Scientist: The surface our binder covers runs from a methionine-rich helix near the target's N terminus, along an exposed loop, to an aromatic patch bordered by polar and charged residues. The target is very short patch repair endonuclease from Pseudomonadota: MADNVDTATRSRMMAGVKGADTKPELFLRKALHREGLRYRLGGSALPGKPDLVFPSRSAVVFVHGCFWHRHGCSYFKWPTTNKQFWEDKLNANVARDKRAKLALKKLGWTVFEVWECALRKNNYALPNPTIDRLSKKLLQR

The starting design is a 64-residue minibinder with three helices: QYPEEAENRPKYEEAKIYLRDFAEDGYIDEEVLEELIKEYDEIDSYQKAYQMALALMEIIADKH

Here is the predicted structure of the unmutated complex.
Amino acid sequence: MADNVDTATRSRMMAGVKGADTKPELFLRKALHREGLRYRLGGSALPGKPDLVFPSRSAVVFVHGCFWHRHGCSYFKWPTTNKQFWEDKLNANVARDKRAKLALKKLGWTVFEVWECALRKNNYALPNPTIDRLSKKLLQR
Amino acid sequence: QYPEEAENRPKYEEAKIYLRDFAEDGYIDEEVLEELIKEYDEIDSYQKAYQMALALMEIIADKH
């Protein structure tokens, strides 16, 4: 099998791709922290690896990139090239998300999903109606 | 060469648009992305350039 990406280049890619601390994640974390909501990062042992975990409230929050989780919003556009590959990839991601949410609910967690577009459309500024609604729901837990 | 290159050019150009949007939202370091694009724009193979771009997109998908 021909090697189109050598080991050194792959290492640069791995180092350059952020596994956390994306712009929507940082914005949401700061906004919730301002509301007094104390979270833990990285639910790596939990189904779906939620971005934020609120153990005392039995709640988790996913911060979904609209492309990677195939959101039905105006920020999502199907690539026009390699369509079968992208359909298979993104449909598998959606199926994975549904399974993770069900598994979390069976474990007793309340699952919240925040879509990137809800944060991005007002340029990551406060006040944000989506954050206000999420904060209110989390605080009542 | 000719059919594969003609087929892969639009794939690479589209992938670059998506990757730059991802970099804007912090999914990938912009300096790393632009260095890779510069290197692969200079390679006489759109197949290799697209494979690089696709590898980046798959790494992002795996981490998110």
């Amino acid at each position: 099998m021909a090697d189109n990406v050598d080991t050194a280049t792959r290492s640069r890619m791995m180092a350059g791709v952020k596994g956390a601390d994306t712009k929507p994640e940082l914005f949401l974390r700061k906004a919730l922290h301002r509301e007094g909501l104390r979270y833990r990062l990285g639910g790596s042992a939990l189904p779906g690896k939620p971005d934020l975990v609120f153990p005392s409230r039995s709640a988790v929050v996913f911060v979904h990139g609209c492309f990677w989780h195939r959101h039905g919003c105006s920020y999502f556009k199907w690539p026009t090239t390699n369509k079968q590959f992208w359909e298979d990839k993104l449909n598998a991601n959606v199926a994975r998300d549904k399974r993770a949410k069900l598994a979390l609910k069976k474990l007793g967690w309340t699952v919240f999903e925040v879509w990137e577009c809800a944060l991005r459309k007002n340029n990551y500024a406060l006040p944000n109606p989506t954050i206000d609604r999420l904060s209110k729901k989390l605080l009542q837990r | 060469q000719y059919p594969e290159e003609a087929e892969n050019r639009p794939k690479y150009e589209e992938a670059k648009i998506y990757l730059r949007d991802f970099a804007e939202d912090g999914y990938i370091d912009e300096e790393v992305l632009e260095e890779l694009i510069k290197e692969y724009d200079e390679i006489d193979s759109y197949q290799k350039a697209y494979q690089m771009a696709l590898a980046l997109m798959e790494i992002i998908a795996d981490k998110h």

Colleague: Every structure and binding outcome here is a computational estimate, with no measurement behind it. Each mutant is built on, and compared with, the best design so far, the incumbent.

Scientist: What does Glu14Arg + Ala61Met + Lys63Arg do to the binder?

Colleague: Predicted binding is much weaker. Glu14 hydrogen-bonds to the side chains and backbone of target Thr80 and Thr81, whereas arginine keeps only a bond to Thr80. Met61 reaches beyond target Trp68 to Trp86, Lys89 and Asn93, and Arg63 trades target Gly19 for Met14. Losing the threonine bonds may outweigh the added packing.

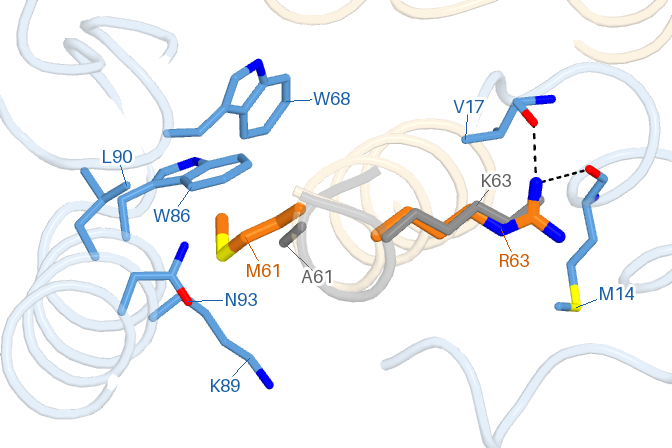
Lys63Arg and Ala61Met near target Val17, Trp68 and Trp86, with old side chains gray, new ones orange and target residues blue. Throughout, dashed lines are the polar contacts of just the one model drawn; the text follows the consensus of the predictions, so the two can differ.

Scientist: How about Asp25Phe + Tyr50Phe + His64Gln?

Colleague: It comes out ahead in the prediction and becomes the incumbent. Asp25 pairs with target Arg120 but sits near the like-charged Glu116. Phenylalanine lies against both, plausibly relieving repulsion, and keeps the backbone bond to target Lys23. Phe50 loses a hydrogen bond to target Asn82, while Gln64 moves onto target Trp68.

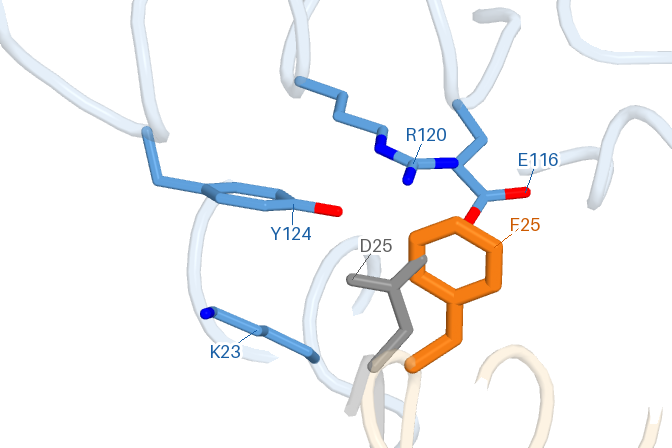
Asp25Phe beside target Lys23, Glu116, Arg120 and Tyr124.

Scientist: And Ala15Leu + Met52Leu?

Colleague: That is a poorer predicted binder. Leu15 only grazes target Thr81, and Leu52 meets target Met13 as methionine does. A branched side chain may fit less well there, but the contacts show no clear cause.

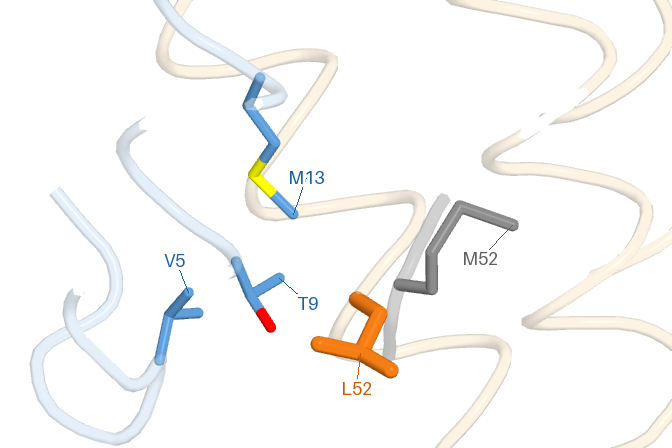
Met52Leu with target Val5, Thr9 and Met13.

Scientist: What if Phe25Asp + Gln64His restores two starting residues?

Colleague: The modelled interaction gets weaker. Asp25 again puts negative charge beside target Glu116, and His64 leaves target Trp68 for Lys18 and Gly19. Since Phe50 stays, this supports a contribution from Phe25, Gln64 or both.

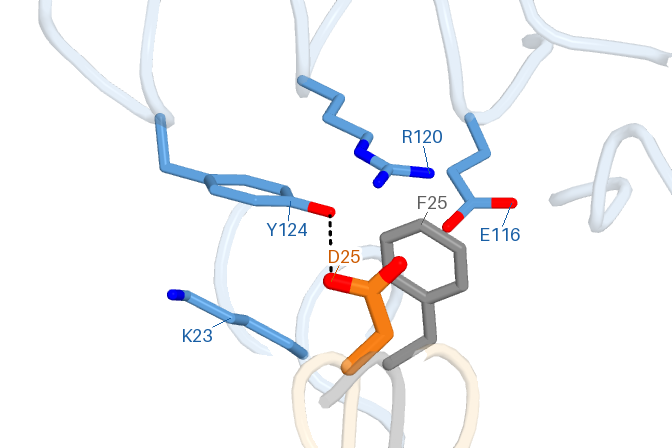
Phe25Asp near target Glu116 and Arg120.

Scientist: What about Arg9Lys + Glu24Asp?

Colleague: Predicted binding is about the same, so the incumbent stays. Both replacements preserve charge at peripheral sites: position 9 makes no lasting contact, and position 24 just brushes target Lys23.

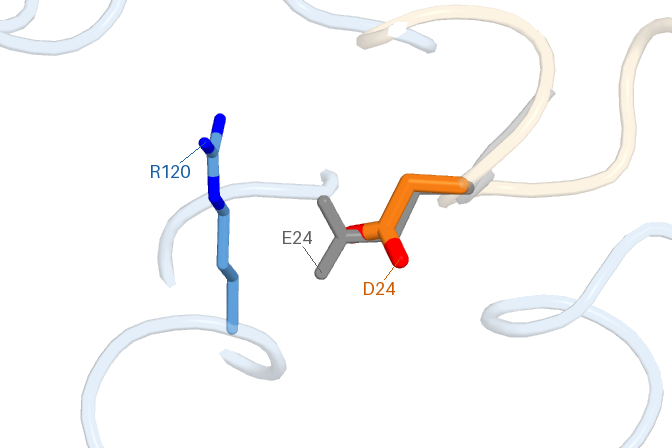
Glu24Asp beside target Arg120.

Scientist: And Glu24Asp + Met52Leu?

Colleague: The calculation strongly disfavors it. Asp24 still brushes target Lys23 and Leu52 still meets target Met13, so the contacts leave the drop unexplained. Because Glu24Asp is tolerated alongside Arg9Lys, suspicion falls on Leu52 or the combination.

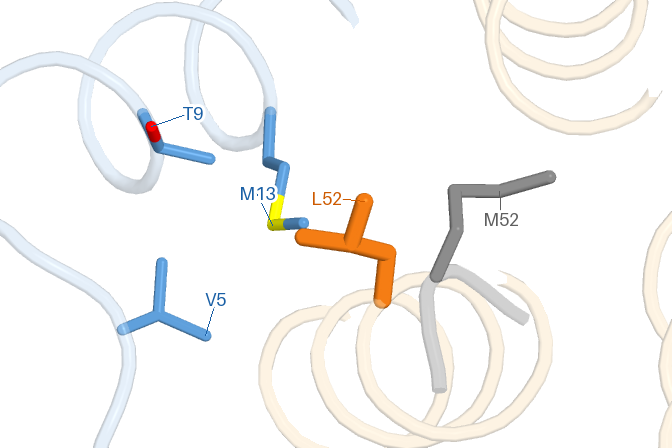
Met52Leu near target Val5, Thr9 and Met13.

Scientist: How does Tyr18Phe + Gln64Asn fare?

Colleague: It comes out behind in the prediction. Phe18 still rests against target Phe67 and Pro79, but lacks the hydroxyl that bonds to the backbone of target Lys77 and Trp78. Asn64 keeps target Trp68, while its backbone bond shifts from target Arg96 to Asn93. The missing hydroxyl is a plausible cost, though it isn't isolated.

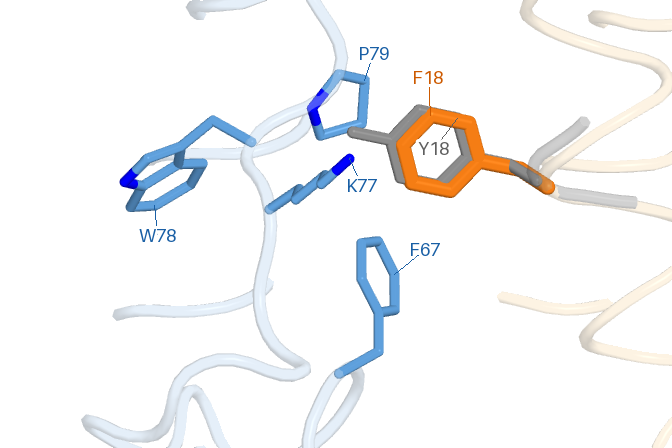
Tyr18Phe with target Phe67, Lys77, Trp78 and Pro79.

Scientist: What happens with Ala55Met + Lys63Ser?

Colleague: The modelled interaction gets much weaker. Lysine's long chain lies along target Val17 and Gly19, which serine scarcely reaches. Met55 touches target Val5 and Met13, while binder Met52 loses its contact with Met13, suggesting crowding.

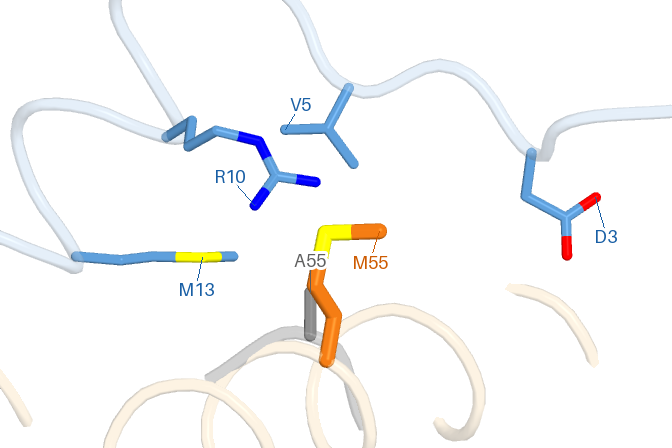
Ala55Met near target Val5, Arg10 and Met13.

Scientist: And Ala15Leu + Glu24Asp + Met52Leu together?

Colleague: Predicted binding is weaker, although Asp24 now forms a salt bridge with target Lys23. Leu15 hardly reaches target Thr81, and Leu52 stays on target Met13. Leucine at 52 is common to three disfavored mutants, which suggests that flexible methionine suits this spot better.

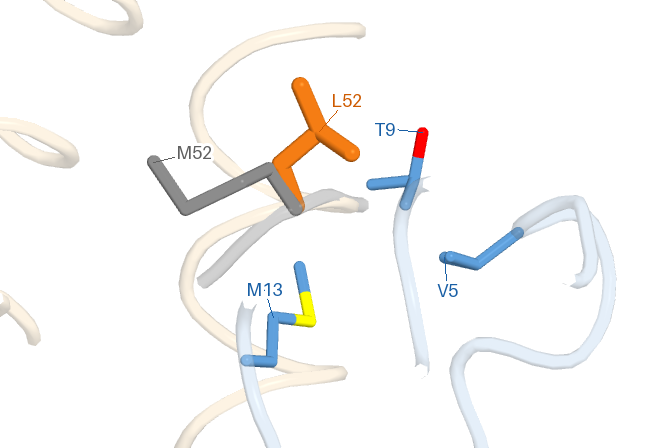
Met52Leu alongside target Val5, Thr9 and Met13.

Scientist: What about Ala61Gly + Lys63Arg?

Colleague: It is disfavored by the calculation. Ala61 nestles against target Trp68 and Lys89, whereas glycine keeps only a faint touch on Trp68 and may also loosen the helix. Arg63 bonds to the backbone of target Val17 but gives up Gly19. Either replacement could be responsible.

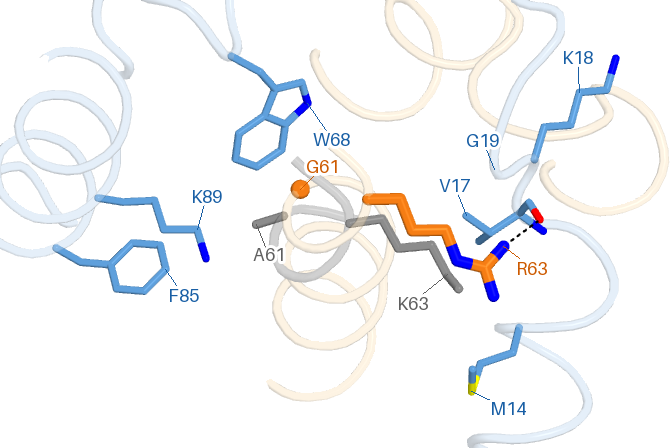
Lys63Arg and Ala61Gly with target Val17, Gly19, Trp68 and Lys89.

Scientist: How does Ile28Leu + Gln64Asn compare?

Colleague: It is a poorer predicted binder. Ile28 sits against target Val17, while leucine only skims that loop, and binder Val32 loses target Gly16. Side-chain branching may matter here. Asn64 retains target Trp68, but it appears in an earlier disfavored mutant and may share the blame.

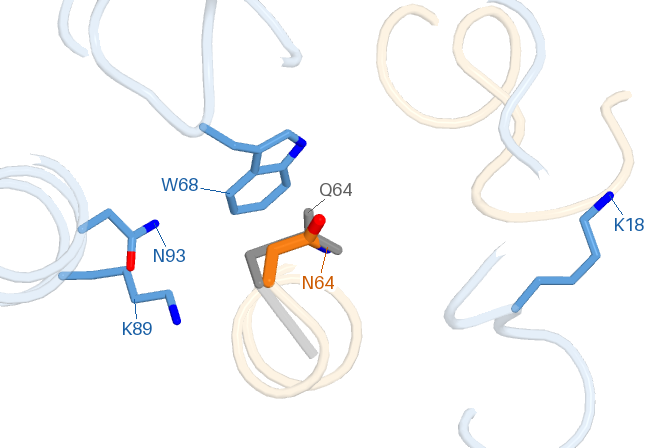
Gln64Asn near target Trp68, Lys89 and Asn93.

Scientist: And Phe25His + Glu39Leu?

Colleague: It falls far behind in the prediction, and its placement on the target is too uncertain to read new contacts. In the incumbent, Glu39 pairs with target Arg12, a salt bridge leucine cannot make. Histidine may also be a poor substitute for phenylalanine against target Glu116 and Arg120.

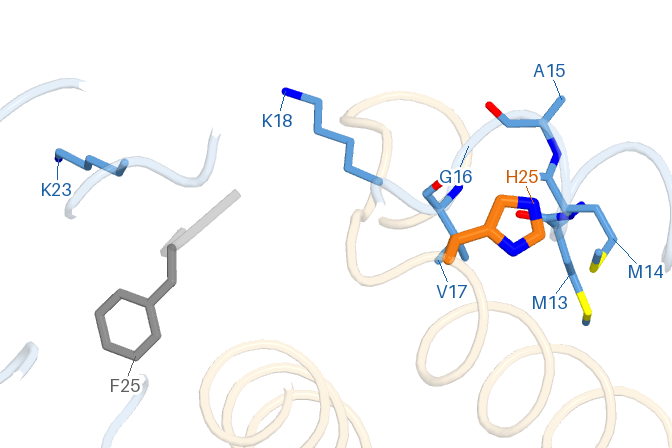
Phe25His, with the mutant laid onto the incumbent's pose, and target Met13 through Lys18 and Lys23.

Scientist: What does Tyr18His + Leu36Arg + Glu39Asp do?

Colleague: Predicted binding is far weaker. His18 keeps target Pro79 but loses Phe67 and the backbone bonds. Asp39 no longer pairs with target Arg12, probably because it is too short. Arg36 adds bonds to the target backbone at Arg12, Met13 and Ala15, apparently without compensating.

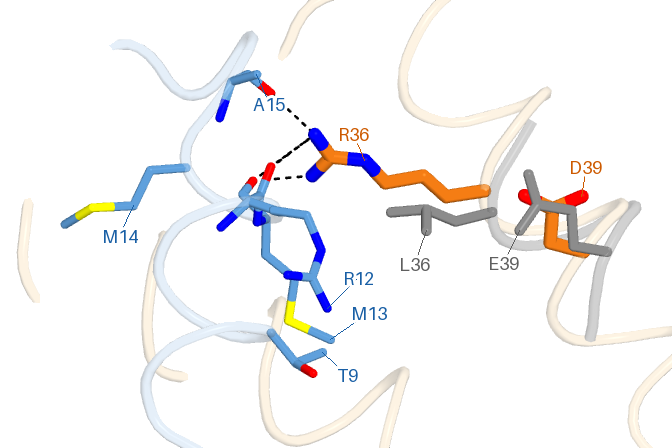
Leu36Arg and Glu39Asp near target Arg12, Met13 and Ala15.

Scientist: How about Glu14His + Ala55Ile + Gln64Tyr?

Colleague: It is strongly disfavored by the calculation, with no reliable bound arrangement. Judging from the old contacts, histidine may disrupt the bonds to target Thr80 and Thr81, while the larger residues at 55 and 64 may crowd target Met13 and Trp68.

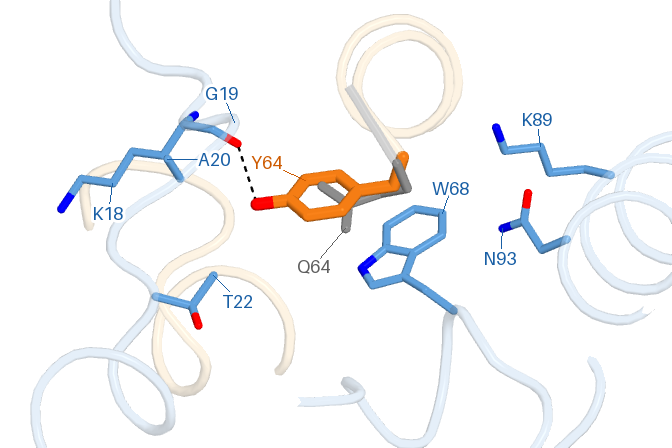
Gln64Tyr with target Lys18, Trp68 and Asn93.

Scientist: And Tyr18Arg + Phe22Met + Glu24Tyr?

Colleague: That is a much poorer predicted binder, and where it would sit is unclear. The incumbent's Tyr18 and Phe22 together cover target Phe67, Trp68 and Pro79. Removing both rings plausibly undermines that patch, while the effect of Tyr24 is unknown.

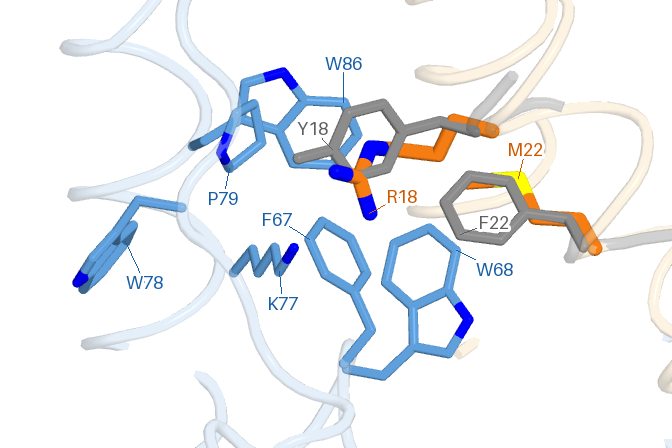
Tyr18Arg and Phe22Met with target Phe67, Trp68 and Pro79.

Scientist: What happens with Glu35Arg + Lys63Arg?

Colleague: The modelled interaction gets far weaker, and the new contacts can't be trusted. Glu35 lies at the edge of target Arg12, so arginine there could bring repulsion. Arg63 might also disturb the fit along target Val17 and Gly19.

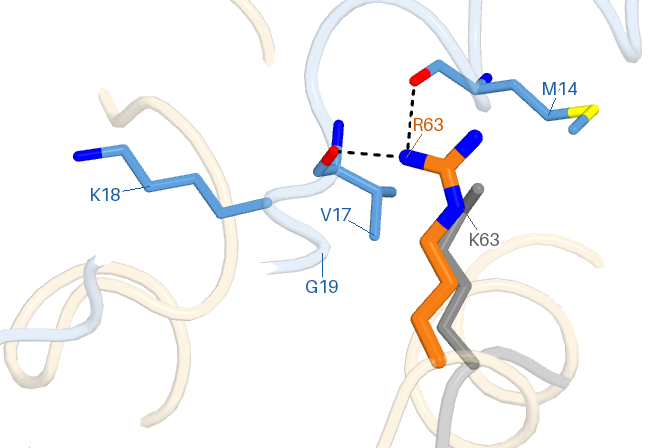
Lys63Arg with target Met14, Val17, Lys18 and Gly19.

Scientist: And Gln1Asn + Asp21Ile?

Colleague: It is favored by the calculation and becomes the incumbent. Position 1 makes no lasting contact either way. Ile21 gives up aspartate's salt bridge to target Arg120 and only grazes target Tyr75, but binder Glu24 takes over that bridge and hydrogen-bonds to Tyr75. The gain may come from this rearrangement, though neither replacement is tested alone.

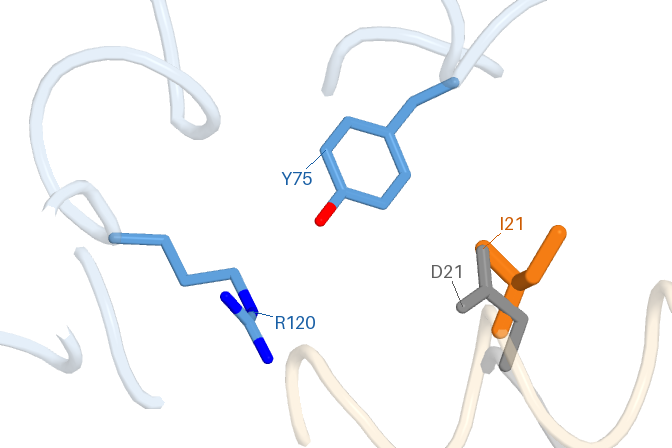
Asp21Ile beside target Tyr75 and Arg120.

Scientist: Which design is best overall?

Colleague: The one carrying Gln1Asn + Asp21Ile + Asp25Phe + Tyr50Phe + His64Gln. Its predicted binding is far stronger than the starting design's, and its interface is modelled with confidence: NYPEEAENRPKYEEAKIYLRIFAEFGYIDEEVLEELIKEYDEIDSYQKAFQMALALMEIIADKQ

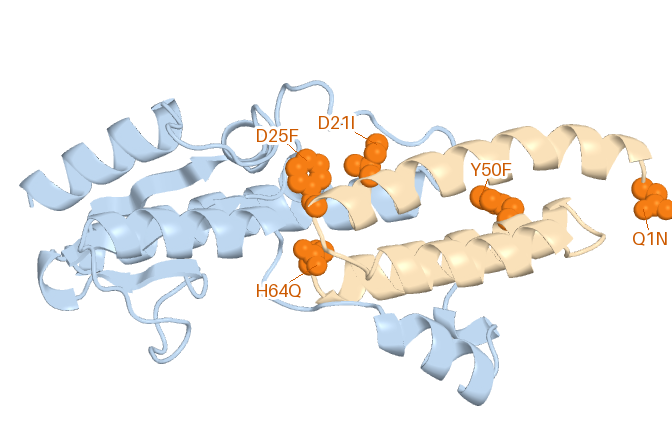
The final complex, with the target pale blue, the binder pale orange and side chains that differ from the start as orange spheres.

Scientist: So what does this target want from a binder?

Colleague: The predictions favor aromatic residues on the binder's first helix: Tyr18 and Phe22 over target Phe67, Trp68 and Pro79, and Phe25 against target Glu116 and Arg120. They favor glutamates at 14 for target Thr80, at 24 for target Arg120 and at 39 for target Arg12. Binder Ile28 and Lys63 cover the loop around target Val17, which backbone bonds from binder Tyr27 and Asp29 also hold. Near target Met13, the preference appears to be flexible Met52 and small Ala55, and at target Trp68 it is Ala61 and Gln64.

The calculation disfavors mutants that strip those rings or the Tyr18 hydroxyl, replace Glu14 or Glu39, put leucine at 52, enlarge 55, resize 61, or put arginine or serine at 63. Because the replacements come in groups, each single-position preference remains an inference.